Mutating a nanobody against the toxin RelE

The nanobody in this study covered a surface of RelE, an addiction module toxin from Bacilli, made of a strand near the start of the chain and the helices that follow it. Aromatic and aliphatic side chains lie there among charged and polar ones. All structures and binding effects described here were predicted from computer models, and none was measured.

The target sequence: MYELQFTQYSQEELNKLDGSKMQFVDKAFKRIKDRGMKAGQPLTGKLKHCNKLKNNKLGLRIIFRQVDNKIEVIEIVAIGSRADKEVYKEATKRISEDD

The starting nanobody, a VHH of 116 residues: QVQLQESGGGLVQAGGSLRLSCAASGNTSGIIEYGWYRQAPGKEREFVAGIFLLSTDYADSVKGRFTISRDNAKNTVYLQMNSLKPEDTAVYYCAARGGDSTEYYWGQGTQVTVSS

Residues are numbered sequentially along each chain, without an antibody numbering scheme. At the start, the nanobody's CDR1 reached the target's Asn15 and Phe6, its CDR2 lay against the helical surface around Phe29, and its CDR3 ran along the strand from Glu3 to Phe6. Each mutant was made from the best design so far, the current lead, and compared with it.

The first mutant carried D100T in CDR3, where Asp100 only grazed the target's Gln5 and Phe6. Predicted affinity rose, and this became the current lead. Thr100 packed on the target's Thr7 and made a backbone hydrogen bond to Gln5. Nearby, the binder's Gly99 gained a backbone hydrogen bond to Gln11, and its Thr102 settled against Glu3. Losing a negative charge may have let the loop sit closer to the strand.

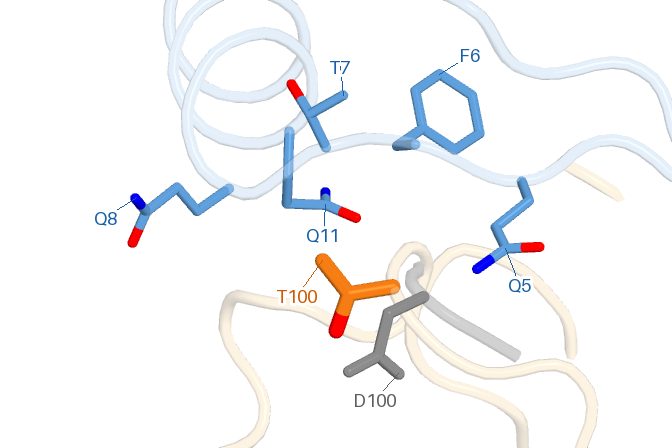
D100T beside target residues Gln5, Phe6, Thr7, Gln8 and Gln11, with the old side chain in gray, the new one in orange and the target's residues in blue. In every panel, a dashed line is a polar contact in that particular model; a bond that most other predictions lack is treated as absent in the text.

T102N then replaced the CDR3 threonine resting on the target's Glu3. Predicted affinity stayed about level, so the threonine was kept. Asn102 merely brushed Gln5. The binder's Ser55 gained a hydrogen bond to Lys30 while its Gly99 lost the one to Gln11, changes that may have offset each other.

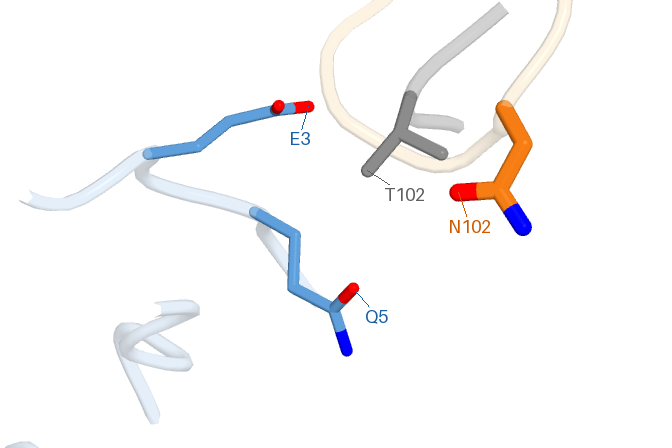
T102N with the target's Glu3 and Gln5.

In CDR1, S29Q lengthened a serine whose backbone hydrogen-bonded to the target's Asn15. There was no real change in predicted affinity, and the lead stood. Gln29 lost that bond and had only faint contact with Asn15.

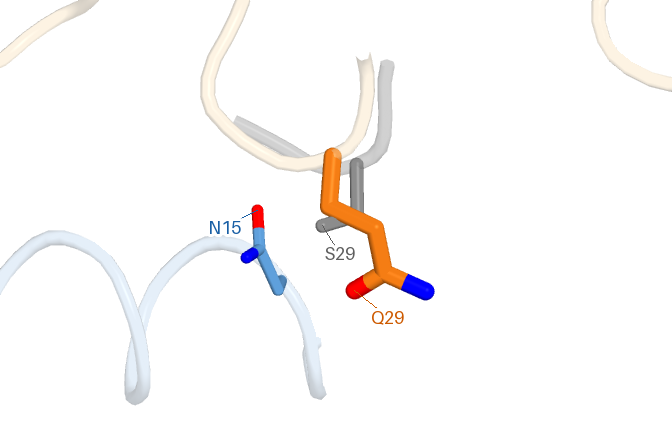
S29Q near the target's Asn15.

S29T swapped the same Asn15-bonded serine for a branched relative. Predicted affinity again held steady, and the mutation was set aside. Thr29 also lacked the bond, which suggested that it contributed little.

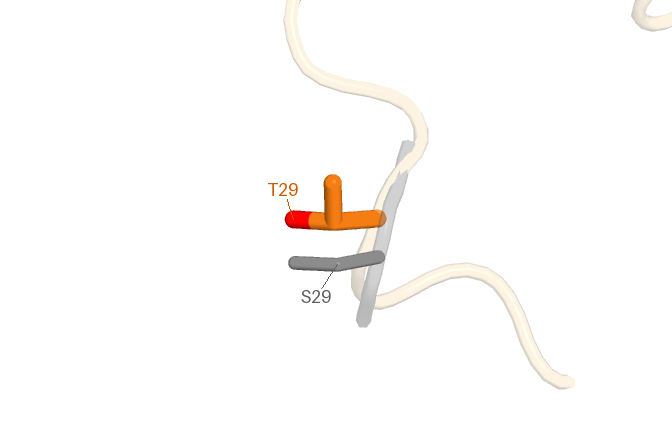
S29T, with no target residue near enough to draw.

S29E put a negative charge in place of that serine. This too left predicted affinity much as it was, and Ser29 stayed. Glu29 hardly reached Asn15, so the side chain here probably had little to engage.

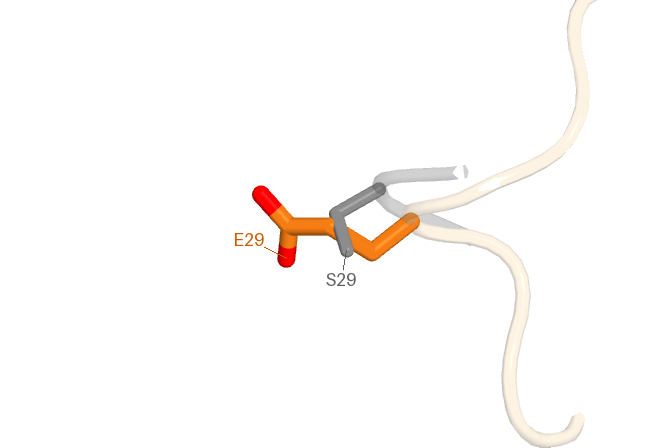
S29E, with no target residue within drawing range.

One position along, G30D added a side chain where glycine had skimmed the target's Gln11. The mutant took over as the current lead, with higher predicted affinity. Asp30 packed on Gln11 and hydrogen-bonded to Asn15. A short carboxylate can accept a hydrogen bond from an amide, which likely suited this polar stretch of helix.

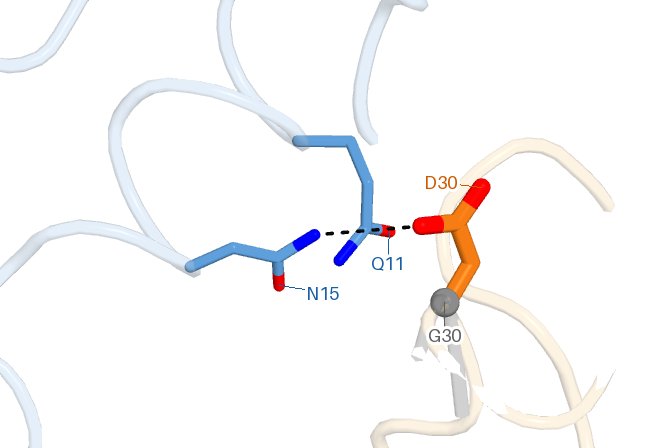
G30D with the target's Gln11 and Asn15.

L54Y changed a CDR2 leucine that packed on the target's Met22, Gln23 and Asp26 and bonded to Asp26 through its backbone. Predicted affinity scarcely moved, and leucine was retained. Tyr54 kept the Met22 and Asp26 contacts, including the backbone bond, but lost Gln23. The ring apparently added nothing useful.

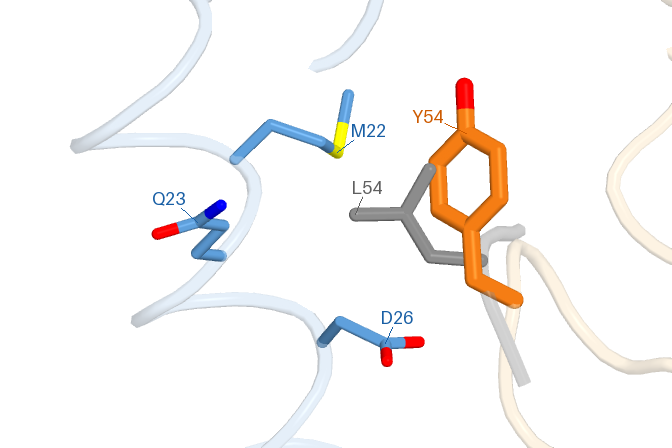
L54Y with the target's Met22, Gln23 and Asp26.

Y104M removed a CDR3 tyrosine that by then only grazed the target's Glu3. The result was a tie in predicted affinity, leaving the lead in place. Met104 made no lasting contact with the target, consistent with a position at the margin of the interface.

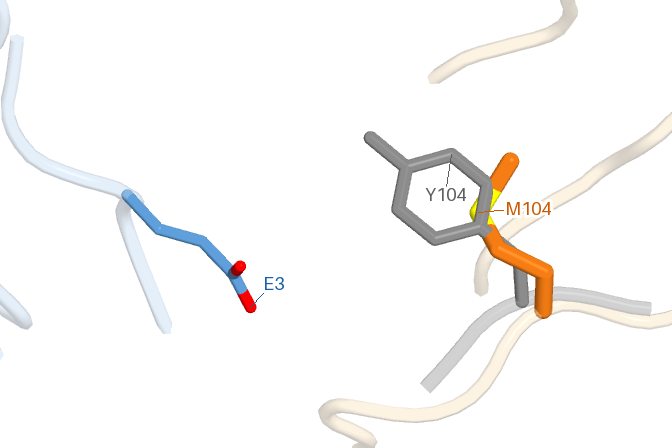
Y104M near the target's Glu3.

With T102L, the threonine lying on the target's Glu3 gave way to a larger, nonpolar residue. Predicted affinity went up, and the mutation was carried forward. Leu102 packed on Gln5 and Val73, although the binder's Arg97 stopped packing on Glu3. Leucine probably reached a hydrophobic spot on the strands that the shorter, polar threonine and asparagine had missed.

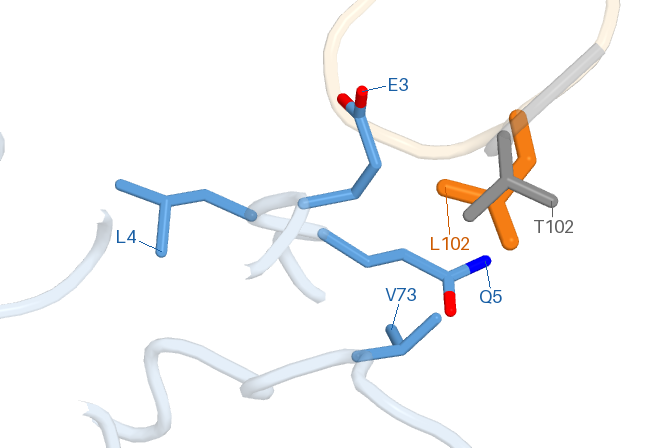
T102L with the target's Glu3, Leu4, Gln5 and Val73.

F52Y added a hydroxyl to the CDR2 phenylalanine that sat against the target's Leu4, Phe29 and Lys33. Predicted affinity fell, and the mutant was dropped. Tyr52 held on to Lys33 alone among these, and the binder's Leu102 came away from Val73. A hydroxyl is costly to bury without a partner, and it may have pushed the ring out of this largely nonpolar site.

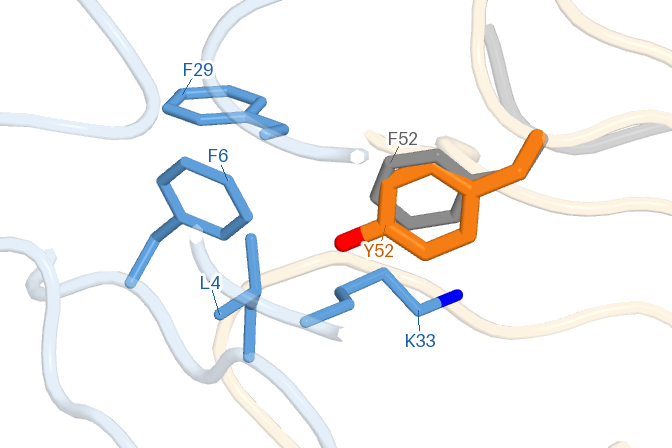
F52Y among the target's Leu4, Phe6, Phe29 and Lys33.

Next door, L53I reshaped a leucine that packed on the target's Leu14 and Phe29. Predicted affinity was essentially unchanged, so the lead remained. Ile53 kept Phe29 but exchanged Leu14 for Met22 and Asp26, seemingly an even trade for a side chain of the same size.

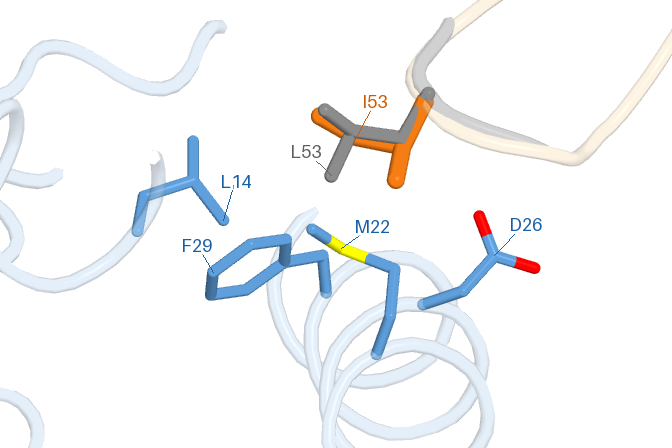
L53I with the target's Leu14, Met22, Asp26 and Phe29.

L53Y put an aromatic ring in place of that same leucine on Leu14 and Phe29. A rise in predicted affinity made this the current lead. Tyr53 retained both contacts and added the target's Met22, Val25 and Asp26, while the binder's Leu54 lost its packing on Gln23. The ring likely spanned a patch between the helices that leucine and isoleucine each covered only in part.

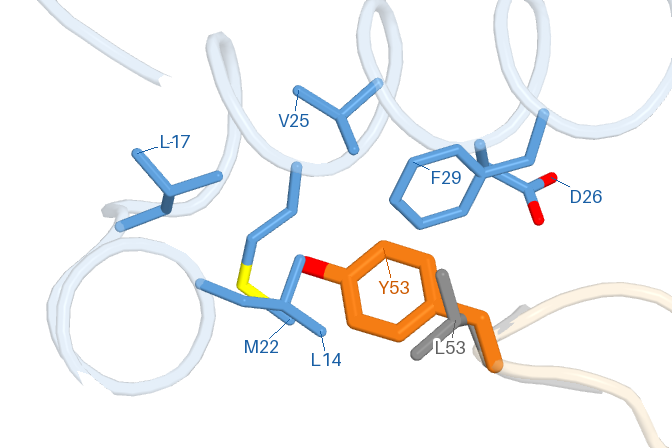
L53Y with the target's Leu14, Leu17, Met22, Val25, Asp26 and Phe29.

D30G restored glycine in CDR1, removing the aspartate that packed on the target's Gln11 and bonded to Asn15. Predicted affinity came out about the same, and the lead kept Asp30. Gly30 only skimmed Gln11, and the binder's Leu102 lost its packing on Gln5. These losses did not explain the tie, but the aspartate may have mattered less once Leu102 and Tyr53 were present.

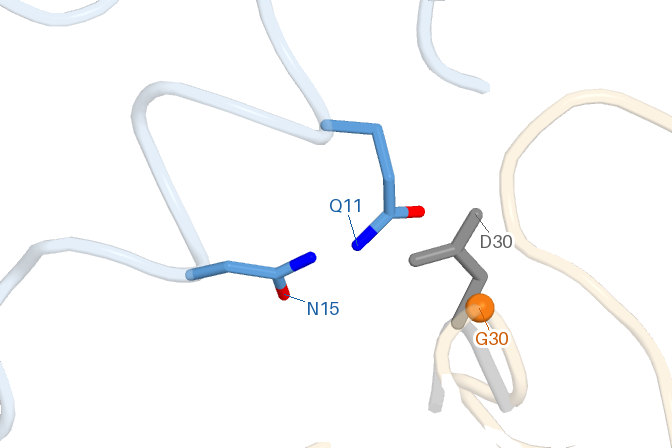
D30G with the target's Gln11 and Asn15.

T100D was also a reversion, at a threonine that now only lightly touched the target's Gln5 through Gln8 and Gln11. Predicted affinity fell sharply, and Thr100 stayed. The mutant could not be placed on the target with confidence, so its contacts were unknown. The direction agreed with the first mutant and suggested that aspartate was a poor fit here, though such light contacts did not account for the size of the drop.

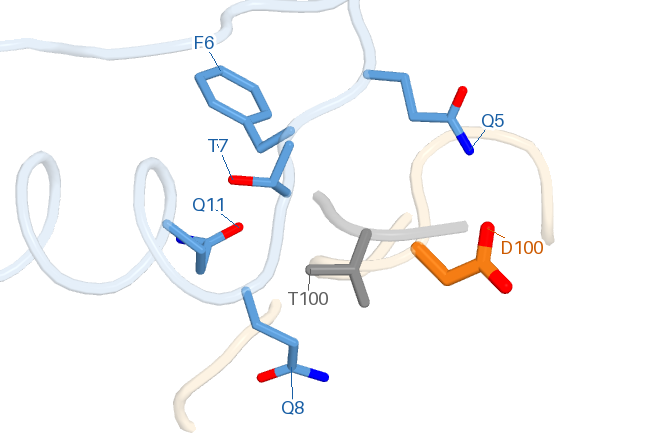
T100D laid onto the current lead's pose, with the target's Gln5, Phe6, Thr7, Gln8 and Gln11.

L54W brought a bulky ring to the CDR2 leucine that packed on the target's Met22 and Asp26 and made a backbone bond to Asp26. The fall in predicted affinity was steep, and the mutant was discarded. No reliable binding arrangement emerged. Crowding beside the binder's Tyr53 was one possibility, since tyrosine had been tolerated at position 54 when its neighbor was still leucine.

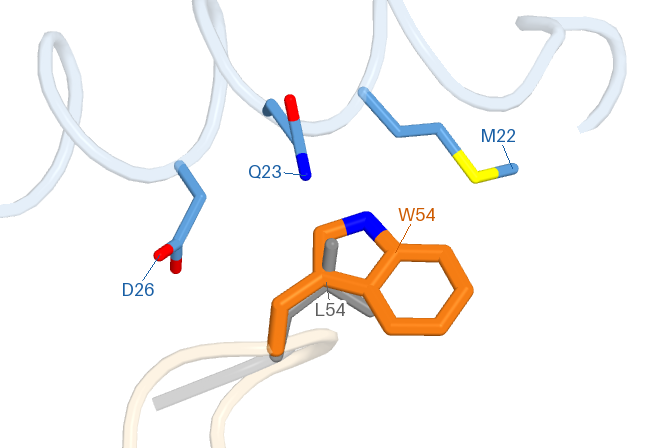
L54W with the target's Met22, Gln23 and Asp26.

L54H replaced the same leucine on Met22 and Asp26 with a smaller, more polar ring. Predicted affinity dropped far here as well, and Leu54 was kept. The model again left the binding position uncertain. Size alone could not explain it, as histidine is smaller than tyrosine. Rings might fit poorly next to Tyr53, but that remained a guess.

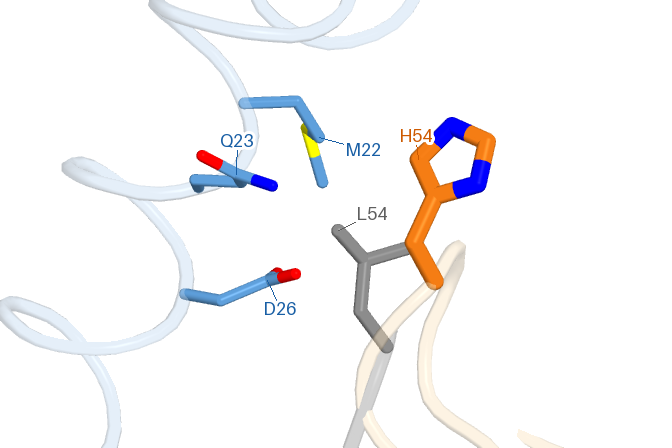
L54H with the target's Met22, Gln23 and Asp26.

The best design overall was the L53Y mutant, which carried G30D/L53Y/D100T/T102L relative to the start. Its predicted affinity was far higher than the starting nanobody's, and its interface was modelled with confidence.

The final sequence: QVQLQESGGGLVQAGGSLRLSCAASGNTSDIIEYGWYRQAPGKEREFVAGIFYLSTDYADSVKGRFTISRDNAKNTVYLQMNSLKPEDTAVYYCAARGGTSLEYYWGQGTQVTVSS

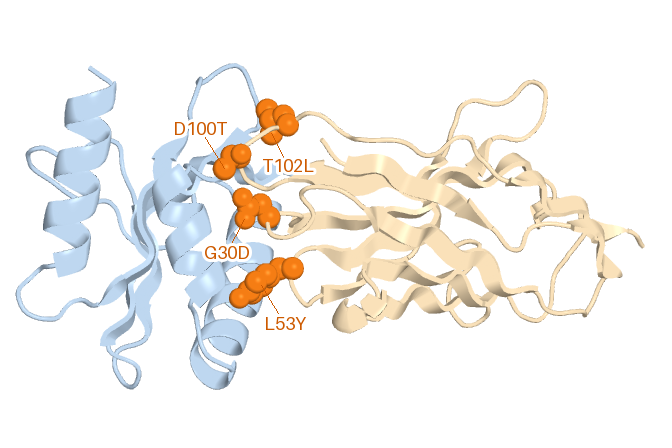
The whole final complex, with the target in pale blue, the binder in pale orange and the side chains that differ from the start as orange spheres.

On this face of RelE, the predictions favored a hydrophobic center supplied by CDR2. That meant phenylalanine at binder position 52 against the target's Leu4, Phe6, Phe29 and Lys33, tyrosine at 53 across Leu14, Met22, Val25 and Phe29, and leucine at 54 on Met22. The binder's Ile32 added packing on Phe6, and its Leu54 backbone and Ser55 bonded to Asp26, though Ile32 and Ser55 were never varied.

Along the strand, the models favored a nonpolar leucine at binder position 102, reaching the target's Gln5 and Val73, and a neutral threonine at 100. The binder's Arg97 formed a salt bridge with Glu3 and bonded to the Leu4 backbone, and its Gly99 paired with the Phe6 backbone. Neither was mutated, nor was the binder's Glu33, which remained close to the like-charged Glu3.

At the polar edge, aspartate at binder position 30 suited the target's Gln11 and Asn15 but was dispensable in the final design, and positions 29 and 104 tolerated the changes tried. The predictions argued against a hydroxyl on the ring at 52, aspartate at 100, and tryptophan or histidine at 54 alongside Tyr53.